Researcher: An asparagine sits on a loop between two helices of our target, archaeal ribonuclease P protein component 4, and an antibody Fv is modelled against that patch.

The target sequence is: MHLSEVEQMSRRRRLKDKRRQHALQSRDQLLSMLQDAENHPIEHRKRYARHLFKISRRHRLRLTSEAKEVVCRKCSSLLVQGSTARVRLRNGLKIYTCFSCGHIRRIPYSTSEEVLV

The starting Fv is: VH: DVQLQESGPSLVKPSQTLSLTCSVTGDSNPNSYWSWIRKFPGNRLEYMGYVDGISYTGYNPSLKSRISITRDTSKNQYYLDLNSVTTEDTATYYCANVNRGYWGQGTLVTVSA VL: DIVLTQSPATLSVTPGNSVSLSCRASQSISNYLHWYQQKSHESPRLLIKYATTLASGIPSRFSGSGSGTDFTLSINSVETEDFGMYFCQQALGELSTFGGGTKLEIK

Here is the predicted structure of the unmutated complex.
């Protein structure tokens, strides 16, 4: 039945869009929780980091600049400056080192992005 | 100002389910995690478990078969259910966010025939 | 399970003197150790976060030190309102645990 096939295709597209919207909402919620260390224990934030990494890969979501500062792109570990990661400013670069896997990420920064480190 | 208030029965019979409610006001963060802690006679504190902003839960292994912690985000309320209580469950029960240092005033629950 | 052992169980002190309370962890918890005070009929009050950081609104006579397995809460020049129970709490694990407490009482 040709008409039924067209209706099924439209329904599948709407479901796919809805799942992606839920994944984007979940990404934003997880990032908010990851950035709120005062509210969330470190072992909980480690779980949120792994969850964020997993949904981003599953749904092909781009990690925001903020997310890359709290989750290791290589091993999904939580990045906590002075505990699970090191952040240094050198030669106009912000240099993140993950203590779990040794991955190093270098990001250019501007004067307006200078933060207390 | 964040305020927490425990509510529920002050007396429960052995073998029944102890059910408590934590009502949270003044918290603008919908993703906060909340815990239940109890203080026994003799001033021993026991961490019972938590529920977080995405409804993950974790329970003290000594209570795992008997405890349930749930939430209602629309009411900003968090619930403790402790099944099959005995007199050893007599304690003051608190809800709290232990990392932020926010605690309710506590509610004494006595388990007695 | 991370076990916290507090000592002494009871500490008697004359107001104006200084004291130190010990908390020892069964395994390293880095600096994930908080200190609480609880007076009779009151809720616990956070004193020290992450072993050494004074919580908001807490008098400077309170201080914390240590890392790994050995932690100390110090009270310089104890005041009458300081008497009560003191608990350490580990914040490393998925579930927290508490020490057995130290009762600070007037000598």

Numbering runs sequentially along each chain. How does the Fv sit?

Modeller: That residue is target Asn39, hydrogen-bonded by heavy-chain Ser32 and Asn97. CDR-H2 lies against target Gln29, Met33, Arg47 and Tyr48 on the helices. Every structure and outcome here is a computed estimate, and none is measured.

Researcher: What is your verdict on heavy-chain D52V+N97Y: help, hindrance or neither?

Modeller: A predicted hindrance, with no reliable pose. In the parent sequence, heavy-chain Asp52 forms a salt bridge with target Arg47 and a hydrogen bond with Tyr48, and valine can do neither. Tyrosine may also be too large to replace heavy-chain Asn97 beside target Asn39. Either swap could be responsible.

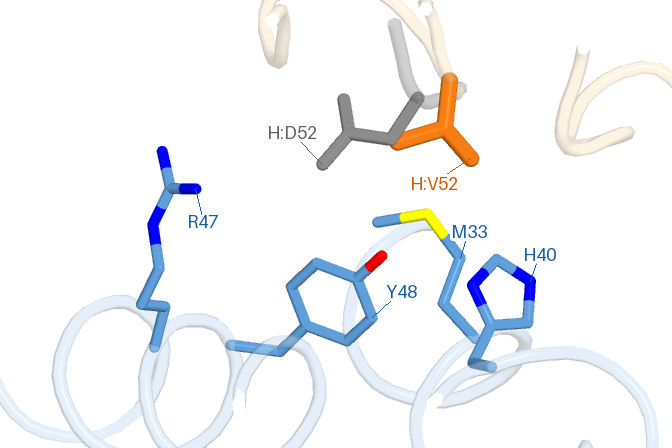
Heavy-chain D52V, old side chain gray and new orange, with target Met33, His40, Arg47 and Tyr48 in blue. Each close-up shows one of several predicted models, with close polar atoms joined by dashes; the description keeps to bonds found in a majority of the models.

Researcher: Is heavy-chain Y33I+N99F favourable or unfavourable?

Modeller: Neither; it looks neutral in the prediction. Heavy-chain Tyr33 rests on target Asn39, Pro41 and His44, while isoleucine meets His40 and His44. Heavy-chain Phe99 settles on target Pro41, which the asparagine only grazes. Hydrogen bonds to target Asp36 and Asn39 go, perhaps offset by that packing and a new bond from light-chain Tyr50 to the target's Glu38 backbone.

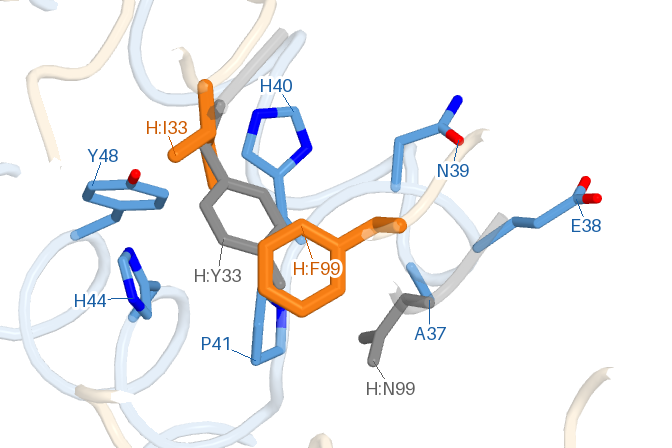
Heavy-chain Y33I+N99F with the target's Ala37 to Pro41 stretch, His44 and Tyr48.

Researcher: What does heavy-chain S32A+Y56F do to affinity?

Modeller: Nothing meaningful; predicted affinity holds steady. Each swap removes a hydroxyl, costing hydrogen bonds to target Asn39 and His51 respectively. Heavy-chain Phe56 still lies against target Arg47, Tyr48 and His51, so the ring seems to matter more than its hydroxyl.

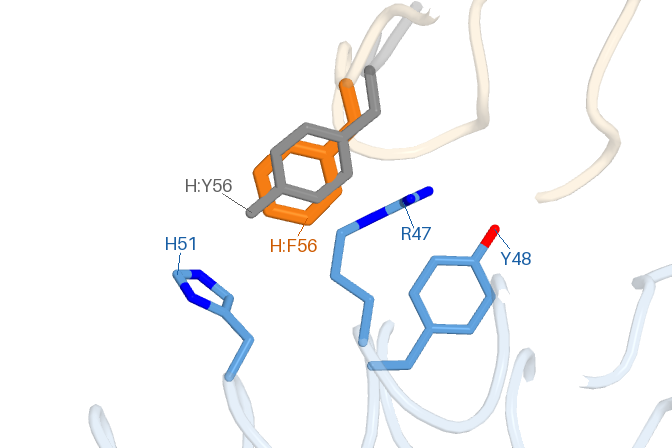
Heavy-chain Y56F with target Arg47, Tyr48 and His51.

Researcher: Does heavy-chain P30R+I54L help or hinder?

Modeller: It is predicted to help, and becomes the parent sequence. In CDR-H2, leucine keeps isoleucine's contacts with target Gln29, Met33 and Tyr48 and adds Leu30, suggesting a better fit to this largely nonpolar patch. Neither proline nor arginine at heavy-chain 30 makes a lasting contact here, though an indirect contribution remains possible.

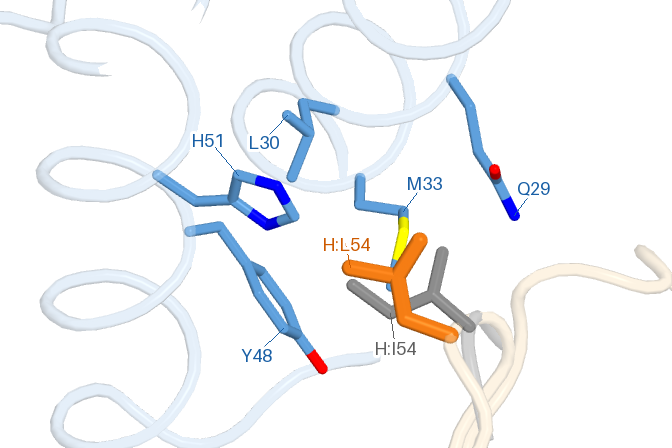
Heavy-chain I54L with target Gln29, Leu30, Met33, Tyr48 and His51.

Researcher: Would you call heavy-chain N31D+Y50H favourable?

Modeller: Strongly unfavourable in the model, which cannot place the Fv with confidence. Heavy-chain Asn31 hydrogen-bonds to target Gln29 and leans on Met33, where a charge may be unwelcome. Heavy-chain Tyr50 covers target His44 and bonds to Arg47, a reach the shorter histidine may lack.

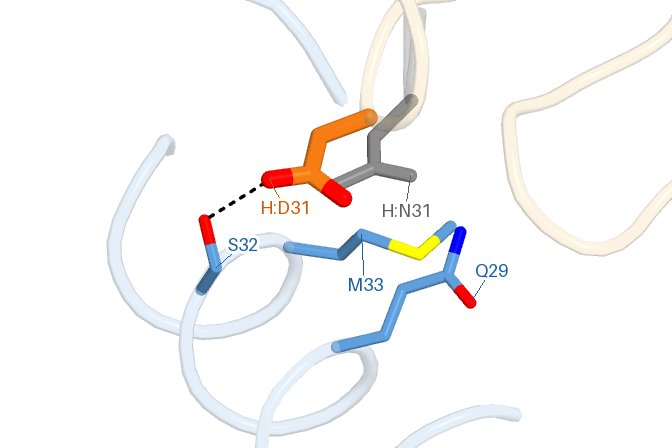
Heavy-chain N31D with target Gln29, Ser32 and Met33.

Researcher: How does heavy-chain N97S + light-chain G93K affect affinity?

Modeller: It lowers predicted affinity. The shorter serine loses the hydrogen bond from heavy-chain 97 to target Asn39, although heavy-chain Arg100 picks one up. Heavy-chain Leu54 also leaves target Tyr48. Light-chain Lys93, like the glycine, only brushes target Glu43, so its charge finds no firm partner.

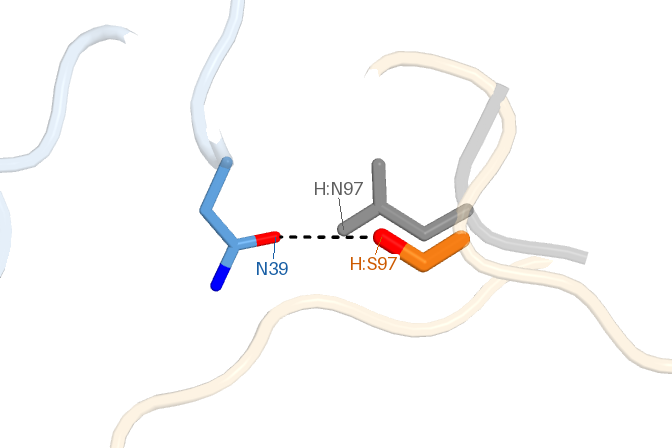
Heavy-chain N97S with target Asn39.

Researcher: Your verdict on heavy-chain Y56D+N99H?

Modeller: A major predicted hindrance, leaving no trustworthy pose. Aspartate removes the heavy-chain Tyr56 ring from target Arg47 and Tyr48, packing that phenylalanine preserves. Heavy-chain Asn99 only skims the target loop, so I suspect the lost ring, but the histidine is not tested separately.

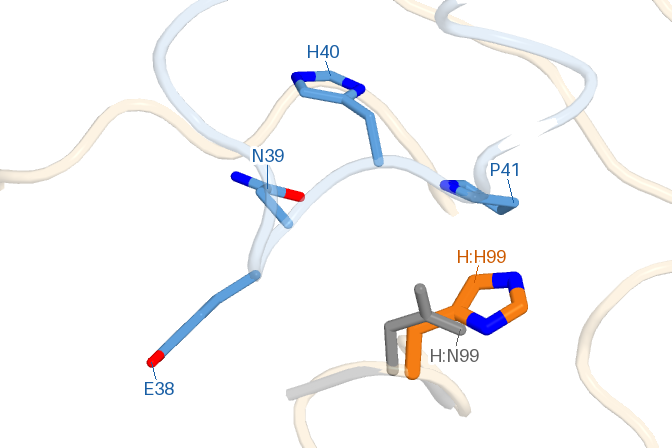
Heavy-chain N99H, laid onto the parent sequence's pose, with target Glu38, Asn39, His40 and Pro41.

Researcher: Is light-chain I29V+A91F favourable or unfavourable?

Modeller: Very unfavourable, as predicted, and the pose is uncertain. Light-chain Ile29 has no stable target contact, and light-chain Ala91 hardly reaches target Pro41 and Ile42. Phenylalanine might crowd its surroundings, but the contacts do not explain the drop.

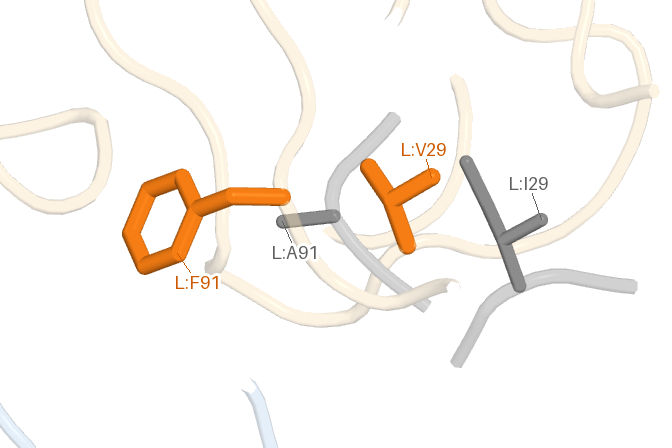
Light-chain I29V+A91F, with no target residue close enough to be drawn.

Researcher: What happens to affinity with heavy-chain N99Q + light-chain E94L?

Modeller: Modelled affinity falls. The longer heavy-chain Gln99 bonds to the target's Ala37 backbone and lies along Glu38 to Pro41. Light-chain Leu94 keeps a backbone bond to target His44 but forfeits glutamate's salt bridge with Arg47, and heavy-chain Ser32 lets go of target Asn39. Those losses may outweigh the added packing.

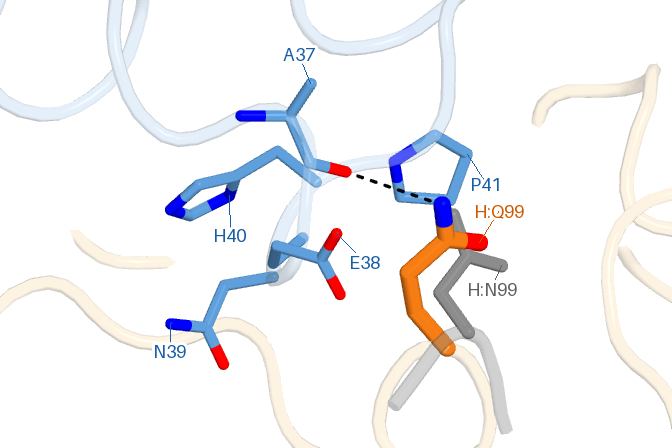
Heavy-chain N99Q with the target loop from Ala37 to Pro41.

Researcher: Is heavy-chain N31I+Y33K a help, a hindrance or neither?

Modeller: A severe predicted hindrance, without a dependable pose. Isoleucine cannot make heavy-chain Asn31's side-chain hydrogen bond to target Gln29. Lysine puts a charge where heavy-chain Tyr33 covers target Pro41 and His44. Since isoleucine is tolerated at 33, that spot may need a hydrophobic surface, although either swap could be at fault.

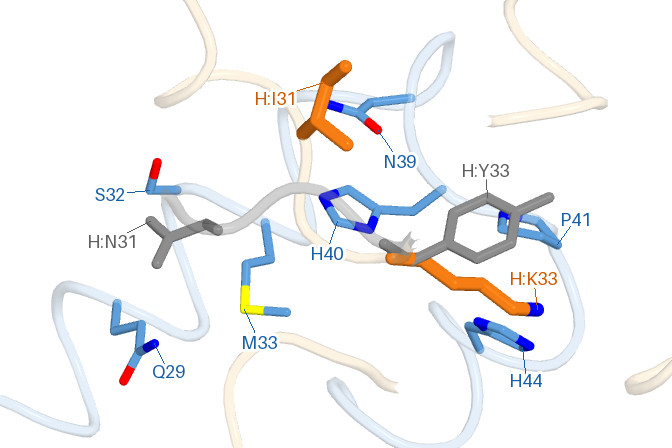
Heavy-chain N31I+Y33K, laid onto the parent sequence's pose, with target residues including Gln29, Met33, Pro41 and His44.

Researcher: State whether heavy-chain N31G+G53Y is favourable.

Modeller: It is predicted to be neutral. Glycine gives up most of heavy-chain Asn31's hold on target Gln29 and Met33. Heavy-chain Tyr53 trades a backbone bond to target Gln29 for packing on Gln29, Leu30 and Met33. Bonds to target Asn39 and Tyr48 also go, so gains and losses may cancel. Asn31 is evidently replaceable in this pairing.

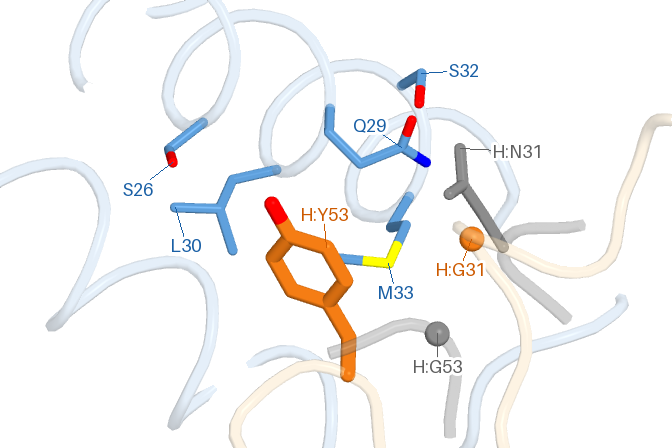
Heavy-chain N31G+G53Y with target Ser26, Gln29, Leu30, Ser32 and Met33.

Researcher: What does heavy-chain Y33W+G53W do to affinity?

Modeller: It raises predicted affinity, and this variant becomes the parent sequence. Heavy-chain Trp33 keeps tyrosine's packing on target Pro41 and His44 and adds hydrogen bonds to Asn39, including its backbone. Heavy-chain Trp53 spreads across target Ser26, Gln29, Leu30 and Met33, where glycine offers only a backbone bond. Around them, heavy-chain Ser32 switches from target Asn39 to Gln29. Both broad rings look useful, but I cannot divide the credit.

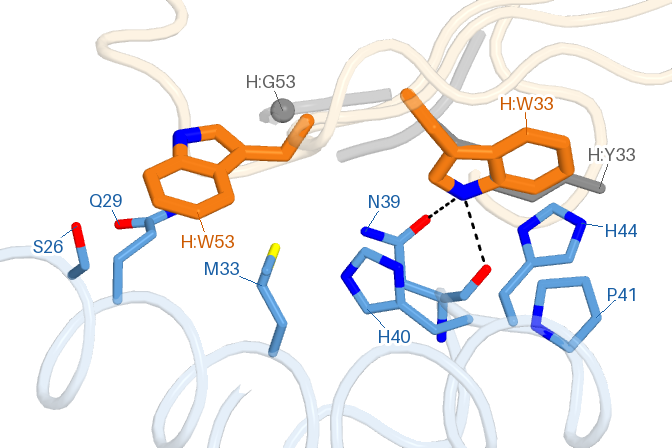
Heavy-chain Y33W+G53W with target residues including Ser26, Gln29, Met33, Asn39, Pro41 and His44.

Researcher: Does heavy-chain N29G+S32F help or hinder?

Modeller: The prediction is that it hinders. Both CDR-H1 positions lose hydrogen bonds to target Gln29, and the phenylalanine lies on target Asn39 instead of Met33. Alanine at 32 is tolerated in an earlier background, so bulk may be the trouble, or glycine may loosen the loop.

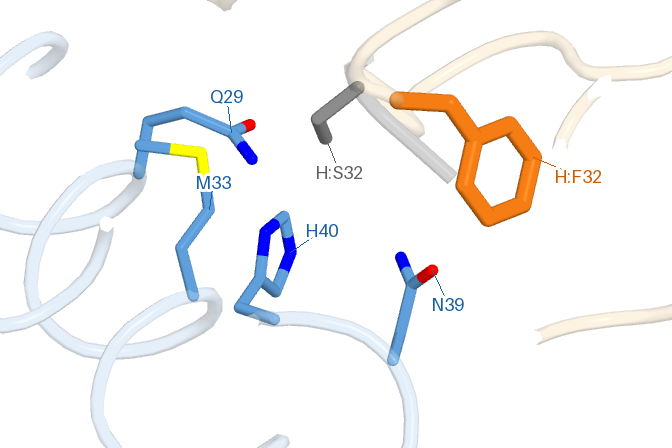
Heavy-chain S32F with target Gln29, Met33, Asn39 and His40.

Researcher: Is heavy-chain N97E + light-chain Y32W favourable or unfavourable?

Modeller: Strongly unfavourable in the prediction, and the pose shifts. Heavy-chain Glu97 loses the bond to target Asn39, perhaps repelled by nearby Asp36 and Glu38. Light-chain Trp32 reaches target Asn39, His40 and Pro41, where tyrosine has no lasting contact, but CDR-H1 loses bonds to Gln29 and Asn39. Either swap might displace the Fv.

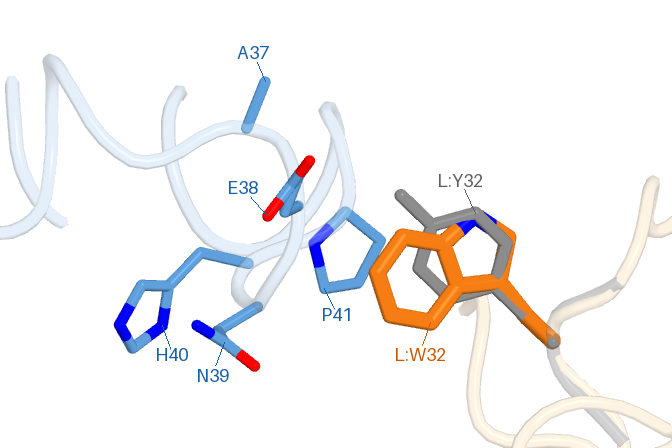
Light-chain Y32W, with the old binder laid onto the new pose, beside target Ala37 to Pro41.

Researcher: How does affinity respond to heavy-chain G58Y + light-chain G93S?

Modeller: Predicted affinity rises, and both swaps are kept. Neither new residue holds a steady target contact, and the glycines make little or none, so direct contacts do not explain it. Elsewhere, heavy-chain Tyr50 gains a hydrogen bond to target His44 and heavy-chain Trp53 engages target Tyr48, while light-chain Glu94 loses its backbone bond to target His44. Replacing glycines may steady the loops.

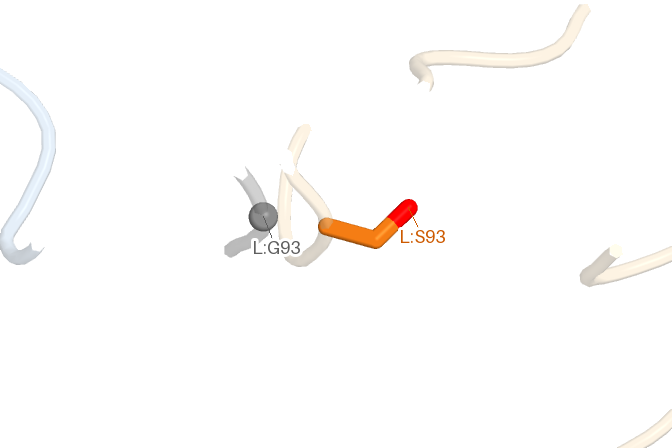
Light-chain G93S, with no target residue near enough to be drawn.

Researcher: Which design comes out best overall?

Modeller: That last variant, carrying heavy-chain P30R+Y33W+G53W+I54L+G58Y and light-chain G93S. It is predicted to bind far better than the start, with a confidently modelled interface.

Its sequence is: VH: DVQLQESGPSLVKPSQTLSLTCSVTGDSNRNSWWSWIRKFPGNRLEYMGYVDWLSYTYYNPSLKSRISITRDTSKNQYYLDLNSVTTEDTATYYCANVNRGYWGQGTLVTVSA VL: DIVLTQSPATLSVTPGNSVSLSCRASQSISNYLHWYQQKSHESPRLLIKYATTLASGIPSRFSGSGSGTDFTLSINSVETEDFGMYFCQQALSELSTFGGGTKLEIK

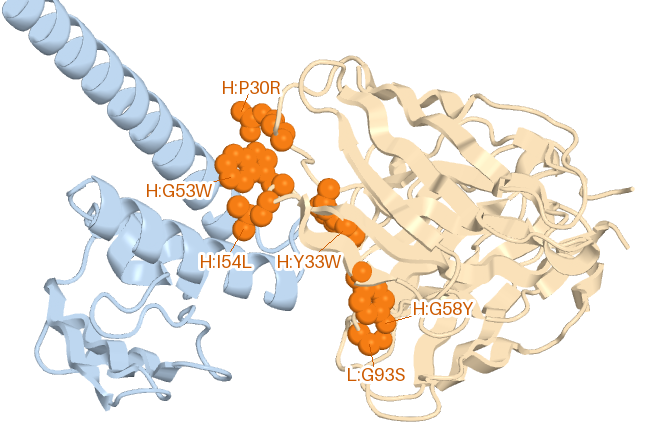
The final complex, target pale blue and binder pale orange, with side chains that differ from the start as orange spheres.

Researcher: So what does this target want from a binder?

Modeller: The predictions favour large hydrophobic side chains on the helices: heavy-chain Trp53 over target Leu30 and Met33, with heavy-chain Leu54 and an aromatic ring at 56 around target Arg47 and Tyr48. They also favour acids at heavy-chain 52 and light-chain 94 to pair with target Arg47, and heavy-chain Tyr50 against target His44.

The target loop seems to want hydrogen-bond partners for Asn39, notably heavy-chain Asn97 and Trp33, whose ring also covers target Pro41. Its acidic Asp36 and Glu38 suit positive partners, here heavy-chain Arg100 and light-chain Lys49.

The predictions argue against replacing heavy-chain Asn97 or either acid facing target Arg47, against charges at heavy-chain 31, 33 or 56, and against added bulk at heavy-chain 32 or light-chain 32 and 91. Every swap comes paired with another, so each preference remains an inference.